The starting design was an antibody Fv of 234 residues, modelled against the sulfur carrier subunit of molybdopterin synthase from Bacillales. Its heavy chain lay across a target helix and a nearby loop, while its light chain covered the target's N-terminus and neighbouring strands. Every structure and binding effect here was a computed estimate, not a measurement.

Target sequence: MIKILLFASLQEEIGSDSLLLEDTECTVKEVKNFIESKYPYVDLQQVLTAVNEEFSNEETIVKSGDIVAFLPPVSGG

Starting design: VH: QVQLVQSGAEVKKPGASVKVSCKASGYTFTVDYMHWVRQAPGQGLEWMGYIKPVFGRAKYHQNFKDRVTMTRDTSISTAYMELSRLRSDDTAVYYCARTPIPTEDSEILTYWGQGTTVTVSS VL: DIVMSQSPSSLSASVGDRVTITCKSSQSLYLSSLGKNALAWYQQKPGKSPKLLIYWASSRASGVPDRFSGSGSGTDFTLTISSLQPEDFATYYCQQFYDDRTFGQGTKLEIK

Numbering runs sequentially along each chain, without an antibody scheme, and binder residues are labelled heavy or light. At the centre, target Glu22 and Asp23 were surrounded by heavy Tyr33, heavy His35, heavy Lys52 and light Arg101. To one side, the heavy loops met the target helix from Glu30 to Lys38. To the other, hydrophobic side chains gathered around target Met1 and Leu20. Each design below was made from, and compared with, the best one so far, called the parent sequence.

## Design 1: light Ser33

The light p.Ser33Lys swap was predicted to weaken binding. In CDR-L1, the serine had rested against target Ile67 while its backbone hydrogen-bonded to target Lys3. The variant could not be placed reliably, so its contacts were unknown, but a long, positive side chain may have been awkward there. The parent sequence was kept.

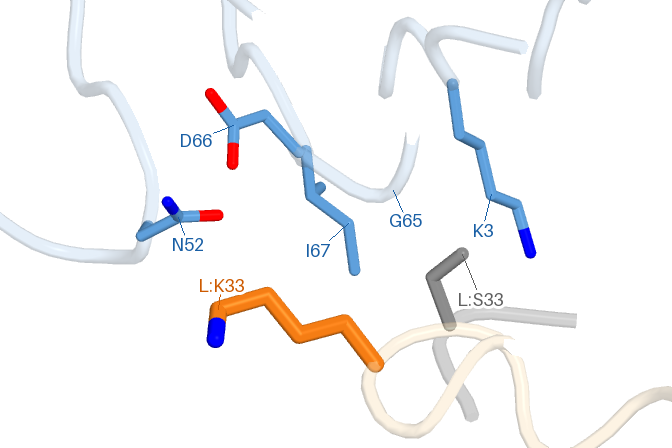
Light p.Ser33Lys near target Lys3, Gly65 and Ile67, with the old side chain in gray, the new one in orange and target residues in blue. The close-ups each come from a single predicted structure, whose polar contacts are dashed; the description keeps to bonds found in a majority of the models.

## Design 2: heavy Val54

Against the parent sequence, heavy p.Val54Trp bound more weakly in the prediction and was dropped. This CDR-H2 valine had sat against Phe34 and Ser37 on the target helix. No trustworthy arrangement emerged with tryptophan, whose double ring was perhaps too large for the spot.

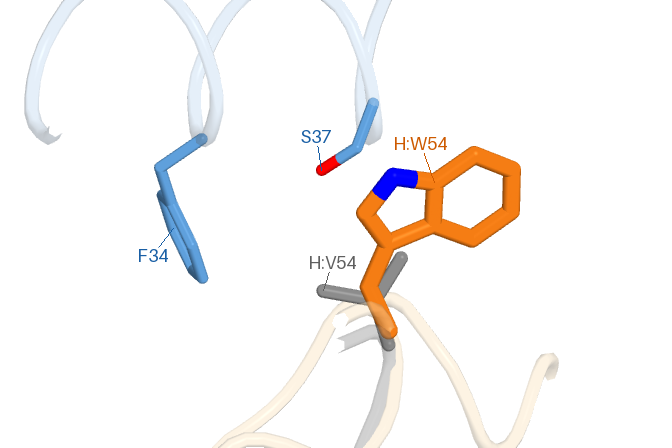
Heavy p.Val54Trp beside target Phe34 and Ser37.

## Design 3: heavy Val31 and Arg57

Predicted affinity for heavy p.Val31Gly + heavy p.Arg57Lys went up. In CDR-H1, the valine had leaned on target Lys38, whereas glycine only grazed the helix. In CDR-H2, lysine preserved the salt bridge that arginine had made with target Glu30. Losing bulk may have let the loop settle, but neither swap was tested alone. The pair was carried forward as the new parent sequence.

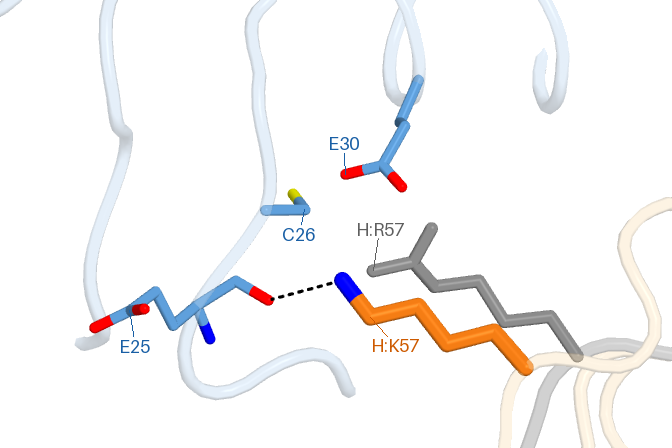
Heavy p.Arg57Lys with target Glu25, Cys26 and Glu30.

## Design 4: heavy Tyr33

For heavy p.Tyr33Met, binding was expected to be far weaker than the parent sequence's. This CDR-H1 tyrosine had hydrogen-bonded to target Asp23 and the backbone of target Glu22, while packing against both and against target Phe34. The variant gave no dependable structure and was discarded. Methionine has neither a ring nor a hydroxyl, so it probably could not fill that double role.

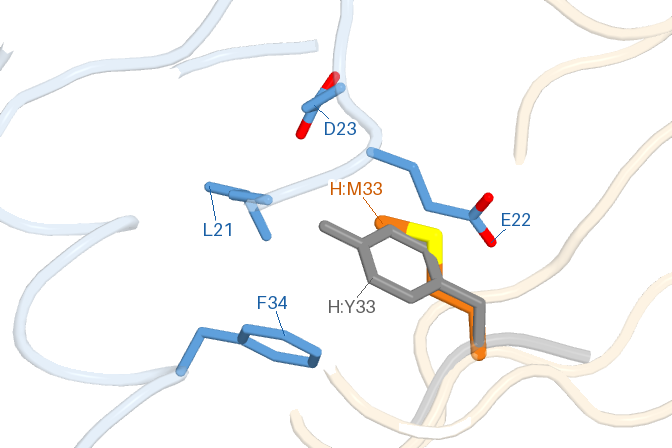
Heavy p.Tyr33Met among target Leu21, Glu22, Asp23 and Phe34.

## Design 5: heavy Phe55 and Pro102

With heavy p.Phe55Gln + heavy p.Pro102Phe, modelled association was less favored than for the parent sequence. The CDR-H2 phenylalanine had covered target Asn33 and Phe34. The CDR-H3 proline had lain against target Leu20, their backbones joined by a hydrogen bond. Lost aromatic packing or a less rigid loop could have been responsible, but the variant's placement was uncertain and the effects could not be separated. Neither swap was kept.

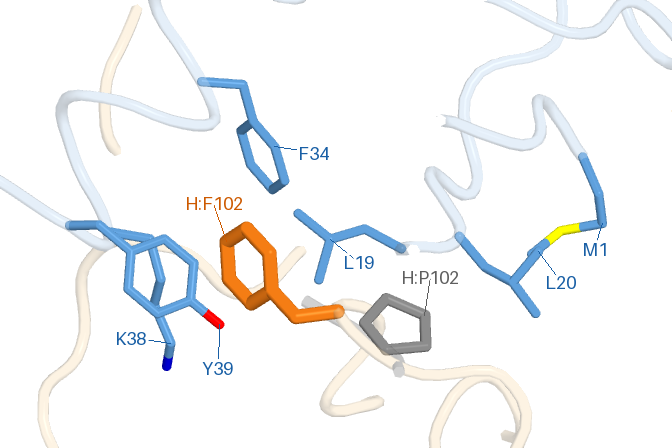
Heavy p.Pro102Phe with target Met1, Leu19, Leu20 and Phe34.

## Design 6: heavy Asp32 and light Tyr98

Heavy p.Asp32His + light p.Tyr98Ala left predicted binding about as it was. Both old residues had only skimmed the target. The CDR-H1 histidine found no lasting partner, while the CDR-L3 alanine's backbone hydrogen-bonded to target Ser64. Elsewhere the light chain gained contacts as heavy Tyr33 and heavy Lys52 lost some, which may have evened out. The parent sequence stayed.

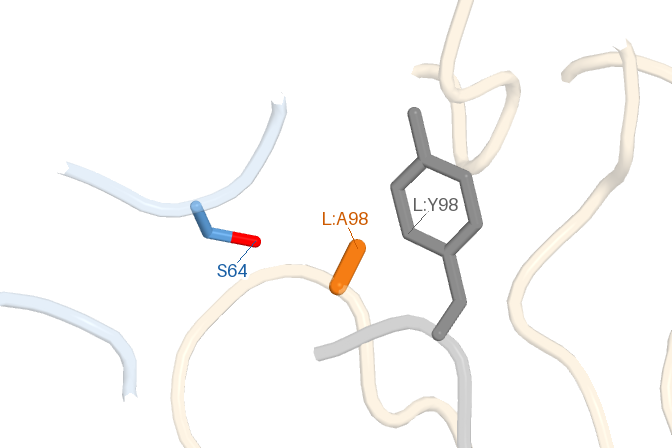
Light p.Tyr98Ala beside target Ser64.

## Design 7: light Ala38

Compared with the parent sequence, light p.Ala38Leu was predicted to bind far more tightly. Neither residue at this CDR-L1 position touched the target consistently, so direct contact did not explain the gain.

The changes lay elsewhere. Heavy Asp32 formed a salt bridge with target Lys38, heavy Ile101 reached target Leu19, and the backbone of heavy Glu104 hydrogen-bonded to target Ser18, although light Ser33 lost its bond to target Lys3. Leucine may have filled space within the antibody and helped position its loops. This design became the parent sequence.

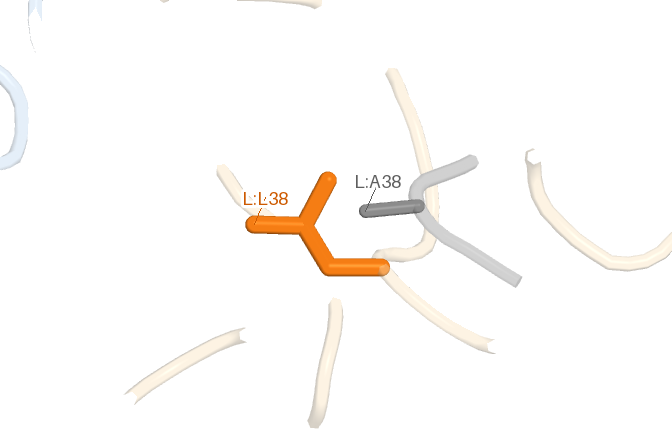
Light p.Ala38Leu, with no target residue near enough to be drawn.

## Design 8: heavy Gly31

Predicted affinity for heavy p.Gly31Leu went down. Leucine pressed against target Lys38, which glycine had only brushed. However, heavy Thr30 lost its backbone hydrogen bond to target Ser37, and heavy Ile101 came off target Leu19. The side chain seemed to hold the loop away from the helix, and glycine was retained.

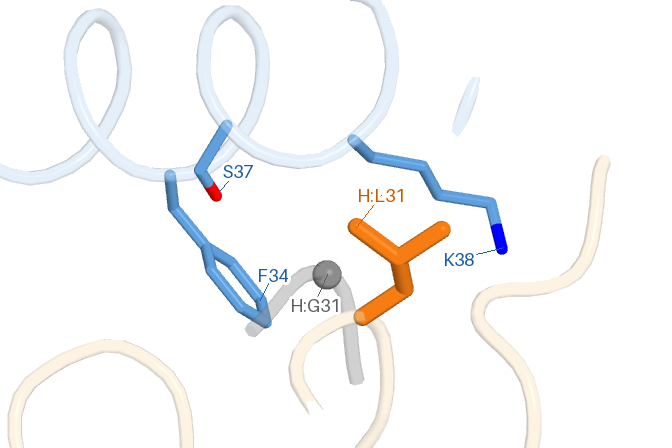
Heavy p.Gly31Leu facing target Phe34, Ser37 and Lys38.

## Design 9: light Ser33

For light p.Ser33Arg, expected binding was weaker than the parent sequence's. Serine had nestled against target Gly65 and Ile67. Arginine kept the latter contact, hydrogen-bonded to target Asn52 and made a salt bridge with target Asp66, while heavy Ile101 lost target Leu19. Exposed polar contacts often repay little of the cost of immobilizing a long side chain. Together with the lysine result, this suggested a poor site for long, positive residues, and serine stayed.

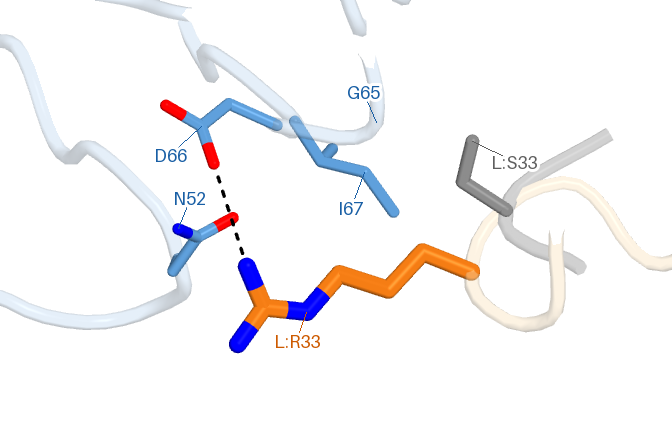
Light p.Ser33Arg with target Asn52, Gly65, Asp66 and Ile67.

## Design 10: heavy Gly31

With heavy p.Gly31Tyr, computed association was disfavored relative to the parent sequence. Like leucine, tyrosine turned a glancing contact into packing on target Lys38, and the backbone bond from heavy Thr30 to target Ser37 again disappeared. Heavy Val54 also left that serine, though light Ser33 regained its bond to target Lys3. The repeated loss suggested that CDR-H1 needed room to approach the helix. The swap was dropped.

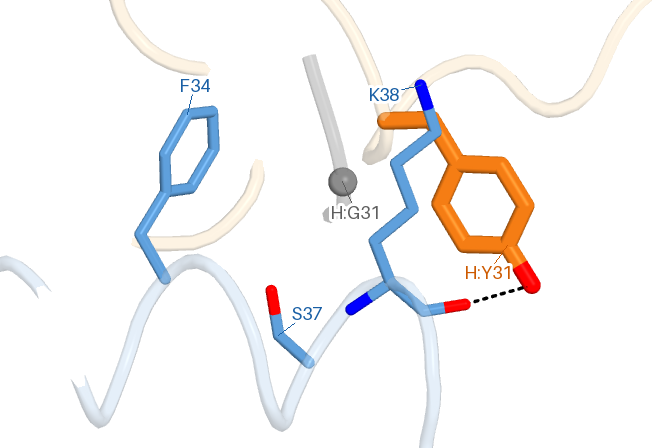
Heavy p.Gly31Tyr beside target Phe34, Ser37 and Lys38.

## Design 11: heavy Tyr33

The heavy p.Tyr33Lys swap weakened predicted binding. Lysine kept tyrosine's hydrogen bond to the backbone of target Glu22 and formed a salt bridge with target Asp23, but no longer covered target Phe34. Heavy His35 also lost its hydrogen bond, and heavy Lys52 its packing. As with methionine, the missing ring probably mattered, and a matching charge did not make up for it. Tyrosine remained.

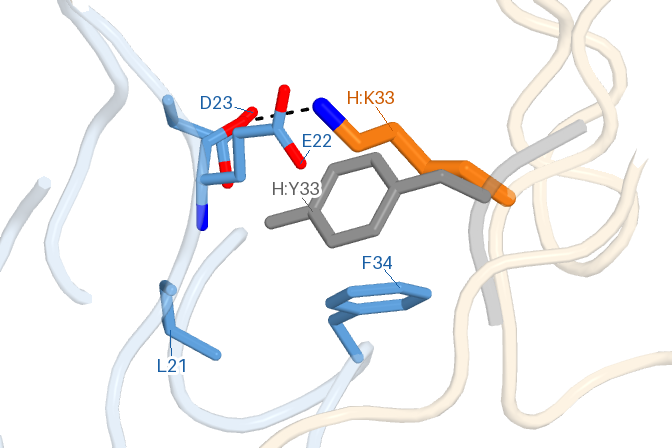
Heavy p.Tyr33Lys among target Leu21, Glu22, Asp23 and Phe34.

## Design 12: heavy Asp32

Next to the parent sequence, heavy p.Asp32Tyr was modelled as binding far more weakly. Aspartate's salt bridge with target Lys38 gave way to simple packing. Heavy Phe55 lost target Phe34 and heavy Glu104 lost target Ser18, though heavy Thr99 gained a hydrogen bond to target Glu22. Histidine had been tolerated here in a paired swap, but before the salt bridge existed, so the charge may have mattered only once it had a partner. Aspartate was kept.

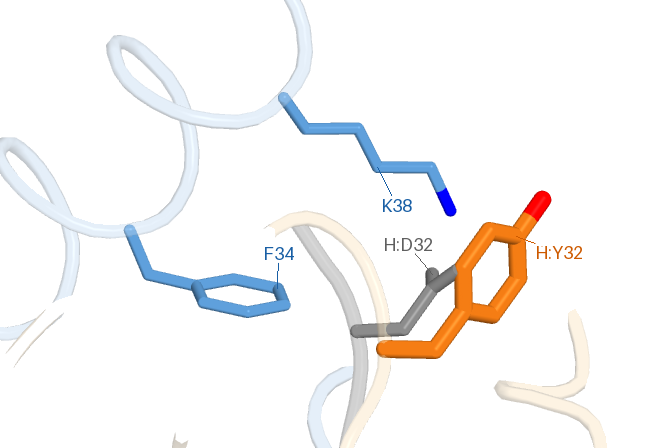
Heavy p.Asp32Tyr with target Phe34 and Lys38.

## Design 13: heavy Pro100

Predicted affinity for heavy p.Pro100Asp rose. This CDR-H3 proline had made no consistent contact, whereas aspartate formed a salt bridge with target Lys38. The gain likely came from matching the helix's positive charge without sacrificing an existing contact. The design became the parent sequence.

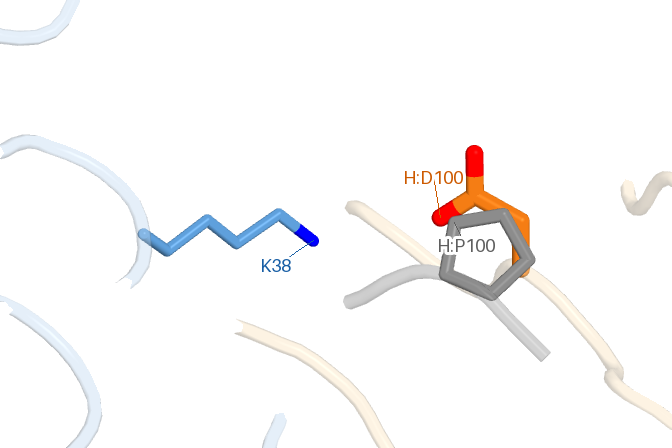
Heavy p.Pro100Asp beside target Lys38.

## Design 14: light Asp100

For light p.Asp100Gly, binding was expected to be on par with the parent sequence's. Neither residue at this CDR-L3 position engaged the target steadily, so there was apparently little to lose. The swap was not carried forward.

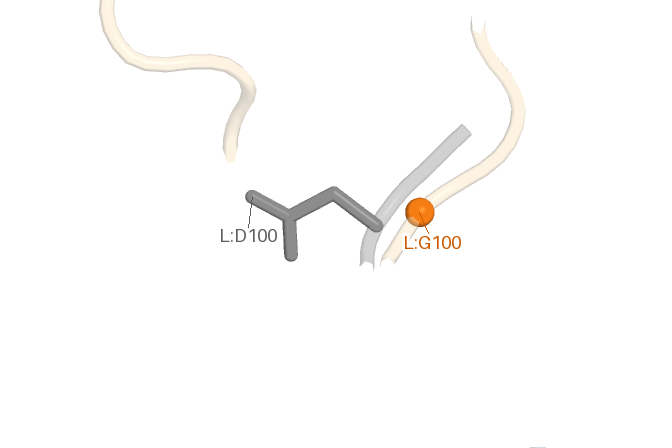
Light p.Asp100Gly, with no target residue close enough to appear.

## Design 15: heavy Phe55

With heavy p.Phe55Lys, predicted association was strongly disfavored relative to the parent sequence. Phenylalanine had lain across target Glu30 and Asn33, but lysine scarcely reached the asparagine and made no salt bridge with the glutamate. Heavy Tyr33 gained target Leu21 but lost its bond to the backbone of target Glu22, and light Trp56 left target Met1. This patch of helix seemed to prefer a broad nonpolar face, consistent with the earlier design containing glutamine here. Phenylalanine stayed.

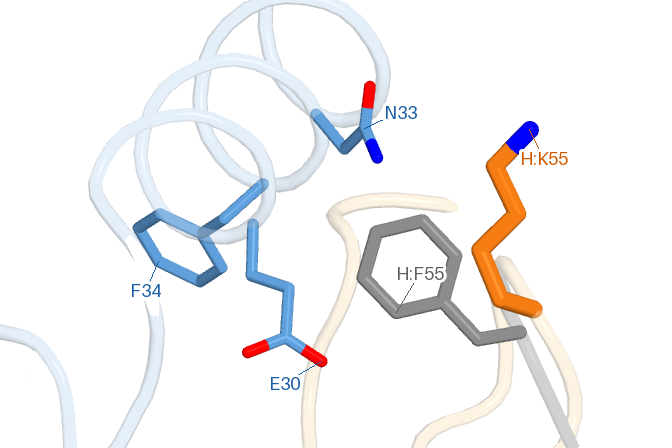
Heavy p.Phe55Lys facing target Glu30, Asn33 and Phe34.

## Design 16: light Asp99

The light p.Asp99Tyr swap left computed binding essentially unchanged. In CDR-L3, tyrosine settled against target Thr24, which aspartate had only grazed. Meanwhile light Leu31 and light Trp56 lost their packing on target Met1, possibly cancelling the benefit. The parent sequence was retained.

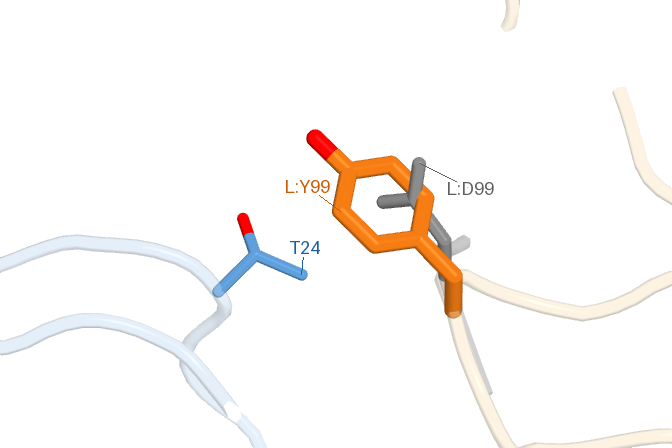
Light p.Asp99Tyr beside target Thr24.

## Design 17: light Leu34

Against the parent sequence, light p.Leu34Tyr was predicted to bind far more weakly. This CDR-L1 leucine had fitted against target Met1, Lys3 and Leu20, and tyrosine lost the methionine. Distant contacts shifted too: heavy Lys57 and heavy Thr103 found new partners, while heavy Val54 lost target Ser37 and heavy Lys59 lost target Thr24. The larger ring may have nudged the whole antibody, and the swap was discarded.

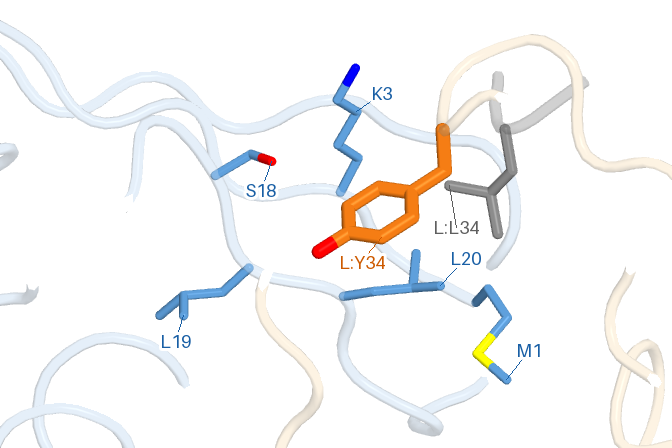
Light p.Leu34Tyr with target Met1, Lys3 and Leu20.

## The best-ranked design

Design 13 ranked best overall, with far better predicted binding than the start and a confidently modelled interface. It carried heavy p.Val31Gly + heavy p.Arg57Lys + heavy p.Pro100Asp + light p.Ala38Leu.

Final design: VH: QVQLVQSGAEVKKPGASVKVSCKASGYTFTGDYMHWVRQAPGQGLEWMGYIKPVFGKAKYHQNFKDRVTMTRDTSISTAYMELSRLRSDDTAVYYCARTDIPTEDSEILTYWGQGTTVTVSS VL: DIVMSQSPSSLSASVGDRVTITCKSSQSLYLSSLGKNLLAWYQQKPGKSPKLLIYWASSRASGVPDRFSGSGSGTDFTLTISSLQPEDFATYYCQQFYDDRTFGQGTKLEIK

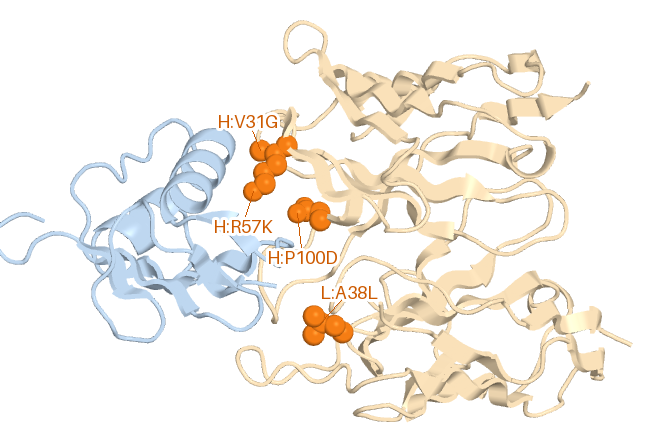
The whole final complex, with the target in pale blue, the binder in pale orange and side chains that differ from the start as orange spheres.

## What this target wanted

At the target's acidic loop, the predictions favored heavy Tyr33, which combined aromatic packing with hydrogen bonding. Around it, heavy His35 and light Arg101 met target Glu22, and heavy Lys52 met target Asp23, though these supporting residues were never varied.

Along the helix, they favored an aromatic ring at heavy 55, a compact hydrophobic residue at heavy 54 and glycine at heavy 31. A positive side chain at heavy 57 paired with target Glu30. Target Lys38 was best served by an acid, first heavy Asp32 and, in the final model, heavy Asp100.

Around target Met1 and Leu20, they favored leucines at light 34 and light 38, the latter touching that methionine in the final model alongside light Leu31 and light Trp56. Heavy Pro102 held the backbone of target Leu20, and heavy Glu104 paired with target Lys3.

The predictions argued against extra bulk at heavy 31, heavy 54 and light 34, long positive side chains at light 33, tyrosine at heavy 32, and removing the rings at heavy 33 and heavy 55. Swaps at light 98 to 100 made little difference. A new contact was seldom favored when it came at the expense of established ones.